Q: The target is ribonuclease VapC from Chloroflexota: MRVLLNATFVIDYLRAEPAAVQRWRELISSGDEPLLTEIVVCEVRAGVAPIAMDGFLRFIRPIELIQPGPDAALLAGEWRAEARGRGVTLGLADALIAAAAHAVGATVLTRNVRDFSLTPVAVAAY

The starting nanobody, numbered sequentially, is: QVKLEESGGGLVQAGGSLRLSCAASGRNFSRYVMGWFRQTPGKERELVAAIEGGIGFIHYADSVKGRFTISRDNAKSTVYLQMNSLKPEDTAVYYCAAVGVFSPDDYWGPGTQVTVSS

Backbone model:
């Protein structure tokens, strides 16, 4: 299974939160394929303390980076327009992350499943 | 709250070895980056070595690579710094620190003096 790591998961993992550490162990032992987007890398990087930077960089280095591309960006925009039509806001970052995962058939791994409820993307909590 | 207490400092001749220990008390020791910093008078405190709790990455300052080894024992809430091939420029007060990966919160010990004579 292909699993796109949302920023909440990466942050919890780097903090050694037990649920995230255990979920990572399960992901690796099952042979699931972890994925990242530039958006998630950017979001997590913004908060990393200098002392933890090398650990962050070493964590992300072996993980396949997928890029949403123009078709995924258009789909994310479509979802945002639909949400706006219902009077609800779907954030730019969440829309792009969802569209990237959807484009490659990946499940989004996140602490907050509801953040993606306005999209058809597959989502898992940890 | 994390409380830190260093031990193992002292006077040693150049080429010698010392082992520093840092005993931590408080909650969630394993979730902090544990580090050793050092400071000489009139200079900024500098990172010597750090060890992450969760993913276990270890970092060394270039000036100590190959000579110093950091380790942690989460069960004992203790961090160690093995210092080999000591040089006079390693003379400093060594501080143990517990630093959050994403938090400005950090905790420091009172420091232990290491003096390396030529």
């Amino acid at each position: 299974m292909r699993v796109l790591l949302n920023a909440t998961f990466v942050i919890d993992y780097l903090r050694a939160e037990p649920a995230a550490v255990q979920r990572w162990r399960e992901l690796i032992s099952s042979g699931d394929e972890p994925l990242l987007t530039e958006i998630v890398v950017c979001e997590v990087r913004a908060g990393v303390a200098p002392i933890a930077m090398d650990g962050f960089l070493r964590f992300i280095r072996p993980i396949e980076l997928i890029q949403p591309g123009p078709d995924a960006a258009l789909l994310a925009g479509e979802w945002r327009a639909e949400a706006r039509g219902r009077g609800v806001t779907l954030g730019l970052a969440d829309a792009l992350i969802a569209a990237a995962a959807h484009a490659v058939g990946a499940t989004v791994l996140t602490r907050n499943v509801r953040d993606f409820s306005l999209t058809p993307v597959a989502v898992a909590a940890y | 709250q994390v409380k830190l207490e260093e031990s193992g400092g002292g006077l040693v001749q150049a080429g010698g070895s010392l082992r520093l220990s840092c005993a931590a008390s408080g909650r969630n020791f394993s979730r902090y980056v544990m580090g050793w910093f050092r400071q000489t008078p009139g200079k900024e405190r500098e990172l010597v070595a750090a060890i992450e709790g969760g993913i276990g990455f270890i970092h060394y300052a270039d000036s100590v690579k190959g000579r110093f080894t950091i380790s942690r024992d989460n069960a004992k809430s203790t961090v160690y710094l093995q210092m080999n091939s000591l040089k006079p420029e390693d003379t400093a007060v060594y501080y143990c620190a517990a630093v959050g990966v994403f938090s400005p919160d950090d905790y420091w010990g009172p420091g232990t003096q290491v003096t390396v004579s030529s």

A: Every structure here, and every gain, loss or tie in binding, is computed rather than measured.

Q: Does F57L, in the binder's CDR2, improve binding?

A: The starting design has no reliable pose, so Phe57's contacts are unknown, but the edit makes predicted binding worse. The variant cannot be placed reliably either, leaving the loss unexplained.

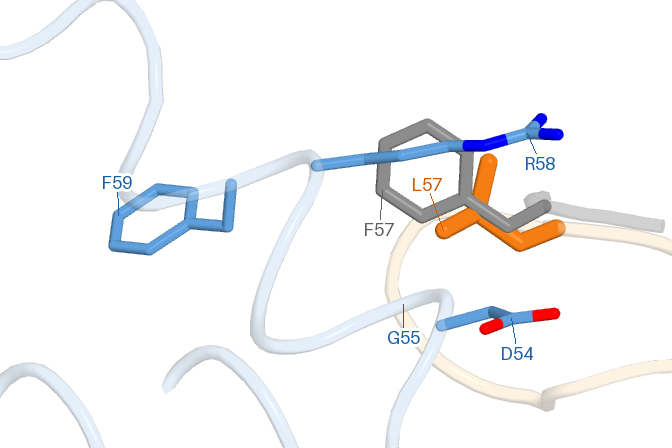
F57L near target Asp54, Gly55 and Arg58, with the old side chain gray, the new one orange and target residues blue. Dashes in these pictures mark polar contacts in a single prediction; the text goes by what most predictions agree on, which may be fewer bonds.

Q: Do H59W in CDR2 and V101D in CDR3, also without known contacts, bring stronger binding than the start?

A: No, predicted binding weakens. The pose remains uncertain, and the start stays the incumbent, the best design so far.

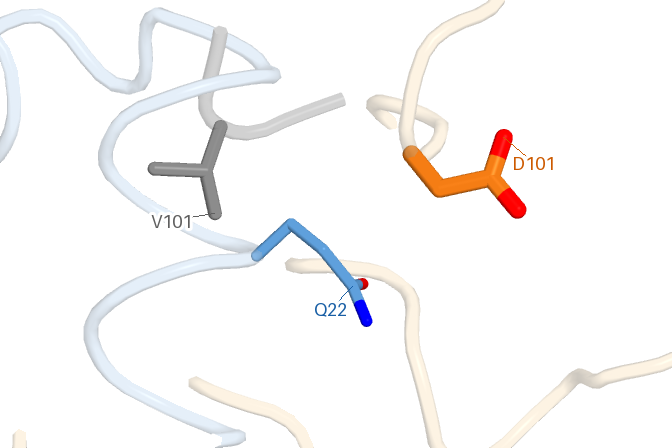
V101D near target Gln22, with the old binder laid onto the new pose.

Q: After G53P, in the still unplaced CDR2, how well does this candidate bind?

A: Probably better than before, and it becomes the incumbent. A credible pose emerges, with Pro53 grazing target Leu14 and Ala16. Such light contact suggests that proline helps by restricting the loop's shape.

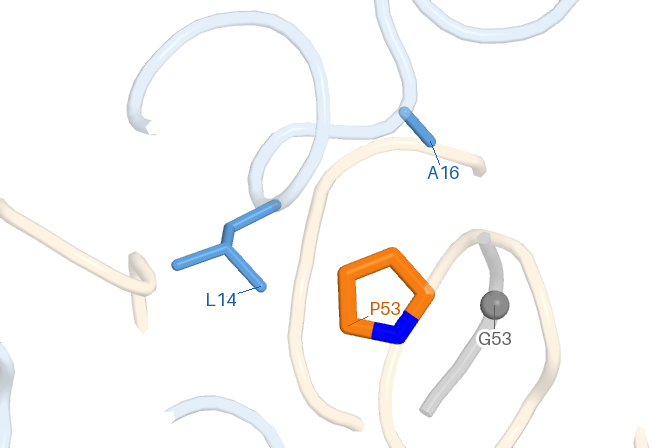
G53P beside target Leu14 and Ala16.

Q: Binder Gly54 now brushes target Ala16, and binder Phe57 rests on target Gly55 and Arg58. Should G54P and F57Y go into affinity maturation?

A: Yes, they boost predicted binding, and both are kept. Pro54 sits against target Tyr13, Leu14 and Ala16, while Tyr57 meets target Asp54 and hydrogen-bonds to Arg58. Binder Val101 also reaches target Leu14. Added packing, loop stiffness or the hydrogen bond could each contribute.

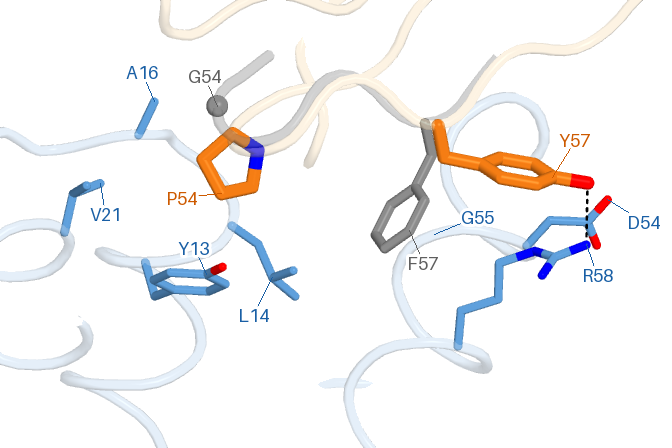
G54P and F57Y with target Tyr13, Leu14, Ala16, Asp54 and Arg58.

Q: In CDR1, Arg31 presses against the similarly charged target Arg15. What does R31L do alongside P54K, which replaces that newly packed proline?

A: The pair greatly weakens predicted binding, and the pose becomes unreliable. A flexible, charged lysine may suit proline's largely nonpolar patch poorly, but the edits cannot be separated.

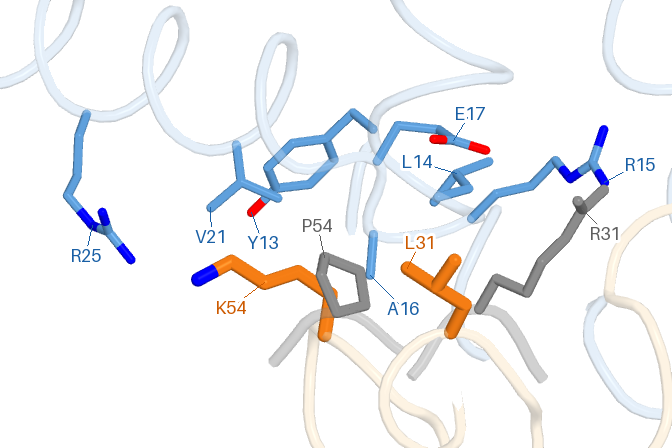
R31L and P54K near target Tyr13, Arg15, Ala16 and Glu17.

Q: Does P54L improve binding when paired with S103Y, at a CDR3 serine that skims target Ala49?

A: No, predicted binding is far worse. Tyr103 lies against target Ala49 and Pro50 and makes a backbone hydrogen bond with Gly47. Leu54 reaches target Tyr13 and Val21 but leaves Leu14 and Ala16, so losing proline's fit may outweigh the gains.

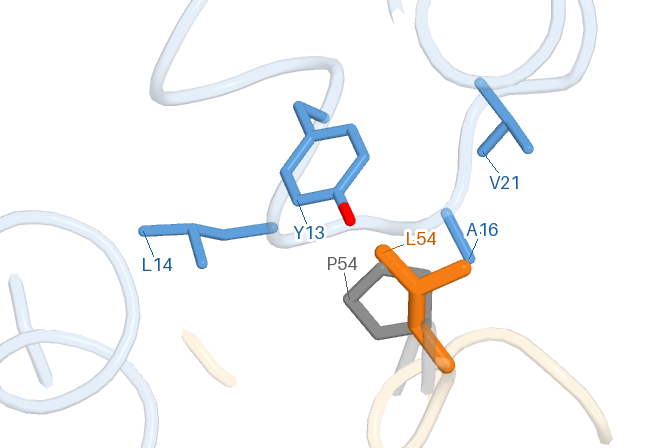
P54L among target Tyr13, Leu14, Ala16 and Val21.

Q: In CDR3, Phe102 nestles among target Ile11, Leu14, Arg15, Val44, Gly47 and Val48. Does F102L, with P54S at the same proline, outdo the incumbent?

A: No, modelled binding weakens sharply. Ser54 hydrogen-bonds to the backbone of target Tyr13, but Leu102 loses target Leu14, Val44 and Val48. Leucine probably underfills this pocket, and serine may loosen CDR2.

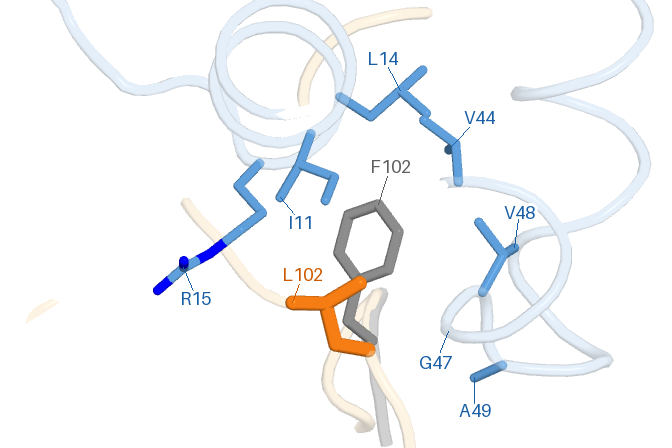
F102L among target Ile11, Leu14, Val44 and Val48.

Q: Ser30 in CDR1 only grazes target Ala16. How well does the candidate with S30V bind?

A: Probably about as well as before, so the incumbent stays. Val30 touches Ala16 just as lightly, suggesting a peripheral position, although binder Val101 loses its packing against target Leu14.

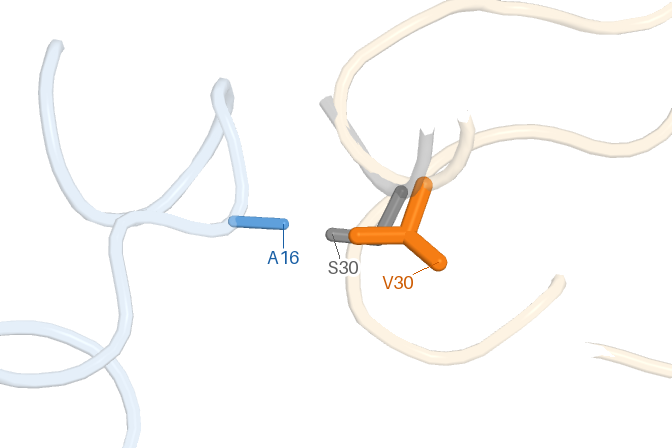
S30V beside target Ala16.

Q: In CDR2, Glu52 contacts target Ala52 and hydrogen-bonds to the Gly55 backbone, while CDR3's Asp106 has no steady partner. Should E52I and D106Y go forward?

A: Yes, they raise predicted affinity and join the incumbent. Ile52 lies against target Ala52 and Gly55, and Tyr106 brushes target Ile51. This nonpolar stretch of helix plausibly prefers hydrophobic neighbors to acids, which are costly to pull from water.

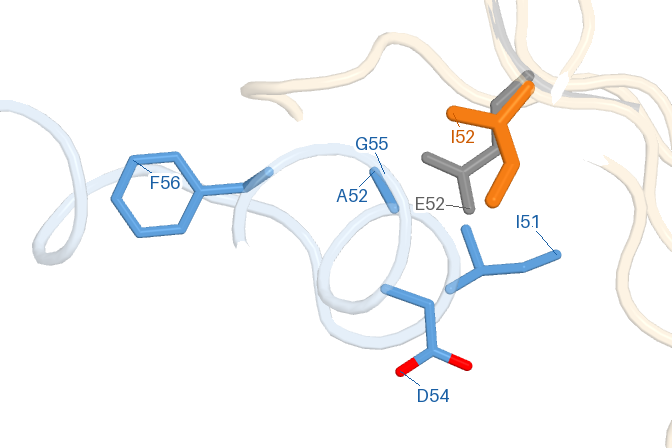
E52I beside target Ile51, Ala52 and Gly55.

Q: What does F102L, in the pocket, do together with S103G, whose serine skims target Gly47 and Ala49?

A: Together they weaken computed binding severely. Gly103 keeps those light contacts, but Leu102 loses target Leu14 and Val44, and binder Pro54 also slips off Leu14. An underfilled pocket is again the likely cause.

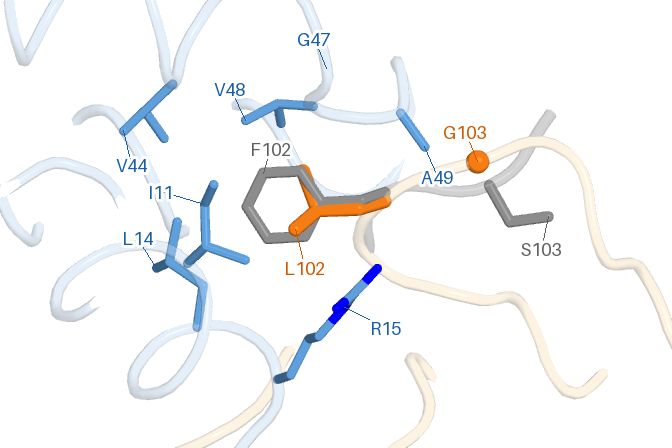
F102L and S103G with target Leu14, Val44, Gly47 and Ala49.

Q: Binder Arg31, still near target Arg15, now forms a salt bridge with Glu17. Binder Tyr57 holds target Asp54 and Arg58. Do R31L and Y57S improve binding?

A: No, predicted binding is much worse. Leu31 trades the salt bridge for contact with target Ala16, and Ser57 scarcely reaches target Gly55 and Arg58. New contacts from binder Ile58 and His59 apparently cannot replace the lost charge pair and aromatic ring.

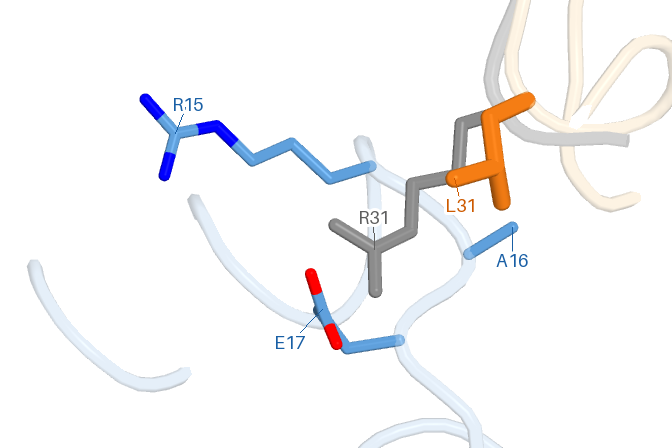
R31L beside target Arg15, Ala16 and Glu17.

Q: Do R31K at that salt bridge and I58T, at a CDR2 residue without steady contacts, bring stronger binding than the incumbent's?

A: Yes, stronger binding is predicted, and both carry forward. Lys31 keeps the bridge to target Glu17 without crowding Arg15, while Thr58 lightly meets target Asp54 and Arg58. Reduced repulsion is a plausible reason, though threonine may contribute.

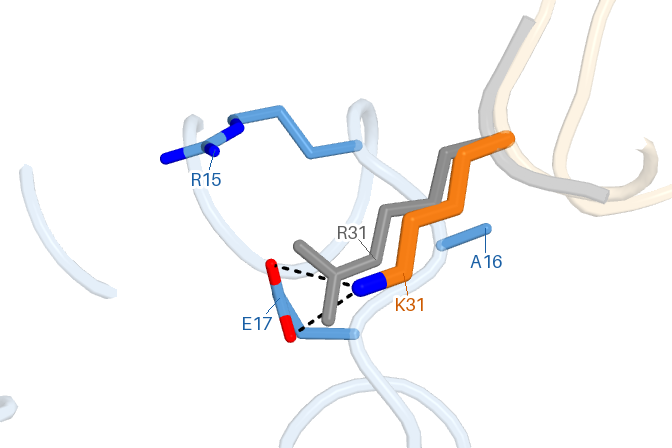
R31K beside target Arg15 and Glu17.

Q: Binder Tyr106 now rests on target Ile51. After Y106F and T58I, which reverts that lightly touching threonine, how well does the candidate bind?

A: Probably less well than before. Phe106 only grazes Ile51, and Ile58 has no lasting contact. Either loosened contact could account for the decline.

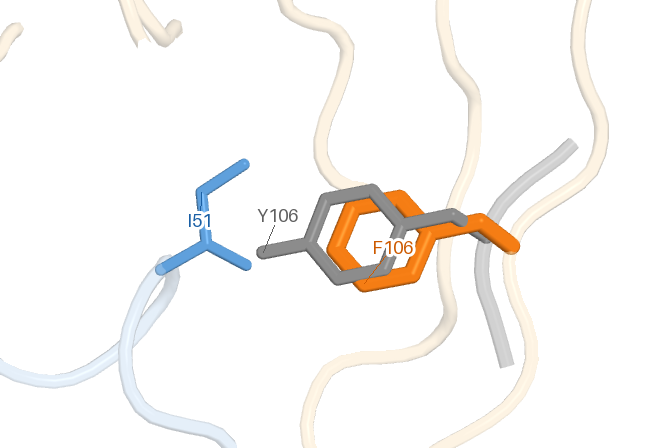
Y106F beside target Ile51.

Q: Binder Pro53 skims target Leu14 and Ala16, and binder Tyr57 now lies on target Gly55 and Arg58. Should P53W and Y57E be adopted?

A: No, they badly undermine predicted binding. No trustworthy pose remains to show why, though bulky tryptophan could distort the loop and glutamate lacks tyrosine's flat packing surface.

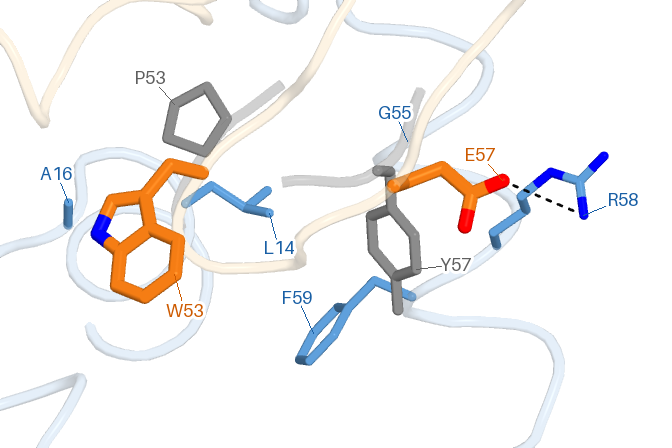
P53W and Y57E near target Leu14, Ala16, Gly55 and Arg58.

Q: In CDR3, Gly100 brushes target Ala49, while Val101 contacts target Leu14 and Ala52 and shares a backbone hydrogen bond with Ala49. What do G100S and V101L do?

A: They greatly weaken modelled binding. Both positions keep their contacts, so those offer no explanation. Framework Leu47 loses target Ile51, hinting that the larger residues shift the binder.

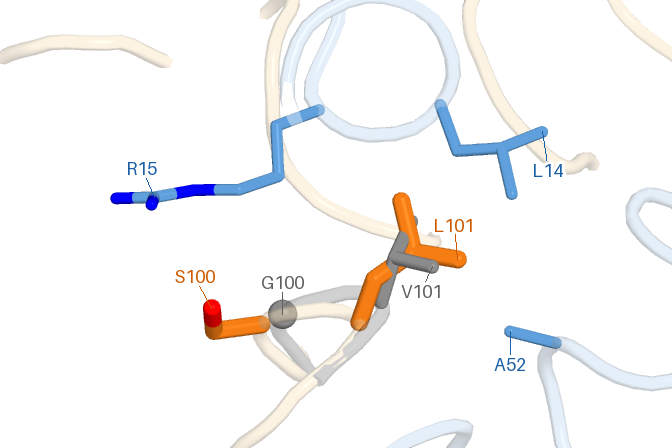
G100S and V101L near target Leu14, Arg15 and Ala52.

Q: Val33 in CDR1 sits against target Ile51 and Ala52. Does V33A improve binding alongside F102Y in the pocket?

A: No, predicted binding falls steeply. Ala33 retains only faint contact with Ile51. Tyr102 hydrogen-bonds to the backbone of target Glu43 but loses Leu14. Despite new contacts elsewhere, lost packing or a hydroxyl in a nonpolar pocket may cost too much.

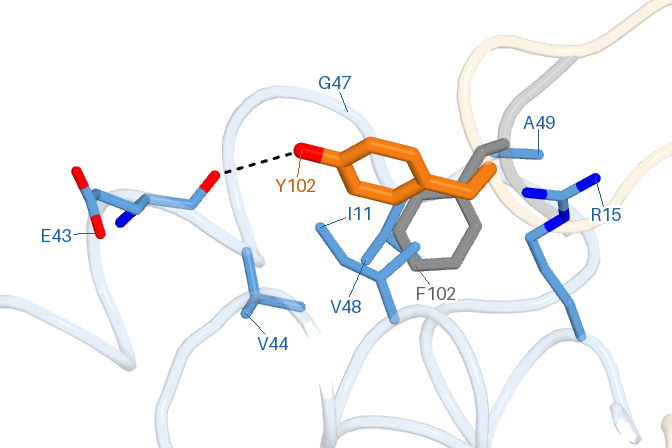
F102Y among target Ile11, Glu43, Val44 and Val48.

Q: Do Y57R, beside target Gly55 and Arg58, and V101T, against target Leu14 and Ala52, give stronger binding than the incumbent's?

A: No, computed binding is far weaker. Arg57 brings positive charge close to target Arg58, probably causing repulsion. Thr101 keeps valine's contacts and adds a hydrogen bond to the Leu14 backbone, though burying its polar group may carry a cost.

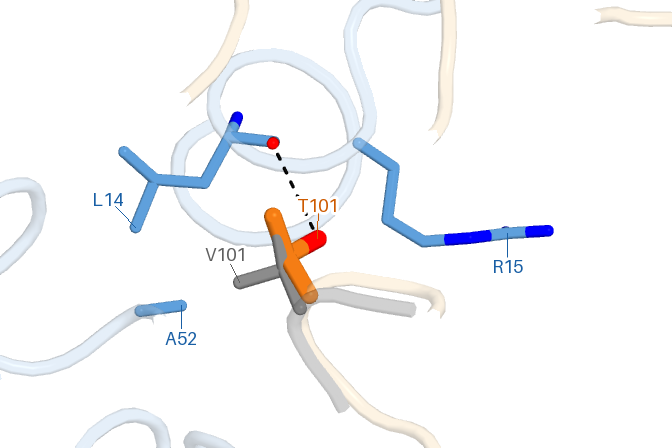
V101T beside target Leu14, Arg15 and Ala52.

Q: Which design comes out best overall?

A: The incumbent carrying R31K, E52I, G53P, G54P, F57Y, I58T and D106Y has a confidently modelled interface and is predicted to bind far better than the start: QVKLEESGGGLVQAGGSLRLSCAASGRNFSKYVMGWFRQTPGKERELVAAIIPPIGYTHYADSVKGRFTISRDNAKSTVYLQMNSLKPEDTAVYYCAAVGVFSPDYYWGPGTQVTVSS

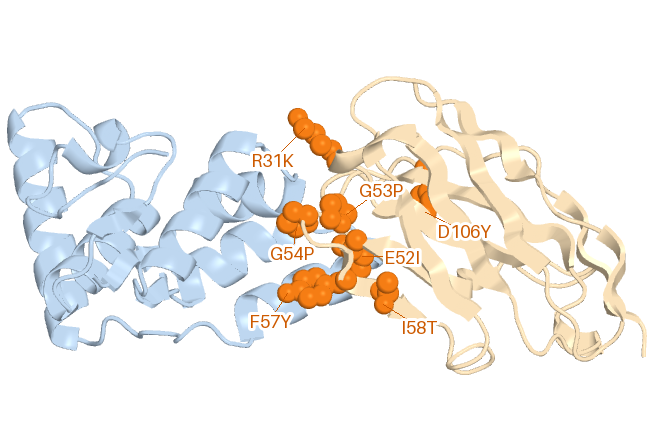
The final complex, with the target pale blue, the binder pale orange and side chains that differ from the start as orange spheres.

Q: What does this target want from a binder?

A: The predictions favor a closely fitted hydrophobic core. Binder Phe102 fills the pocket around target Ile11, Leu14, Val44 and Val48, with binder Val101 bonded backbone to backbone with target Ala49. Binder Val33, Phe37, Leu47, Ala50, Val99 and Tyr106 surround target Ile51, and binder Ile52 covers the adjoining helix.

Around that core, they favor prolines at binder positions 53 and 54, a tyrosine at 57 against target Arg58, and a lysine at 31 that pairs with target Glu17 while avoiding Arg15.

They disfavor shrinking the core side chains, enlarging binder positions 100 and 101 together, replacing the prolines, or placing positive charge beside the target's arginines. Extra hydrogen bonds do not rescue the candidates that lose core packing. Most edits come in pairs, so these preferences for individual residues remain inferences.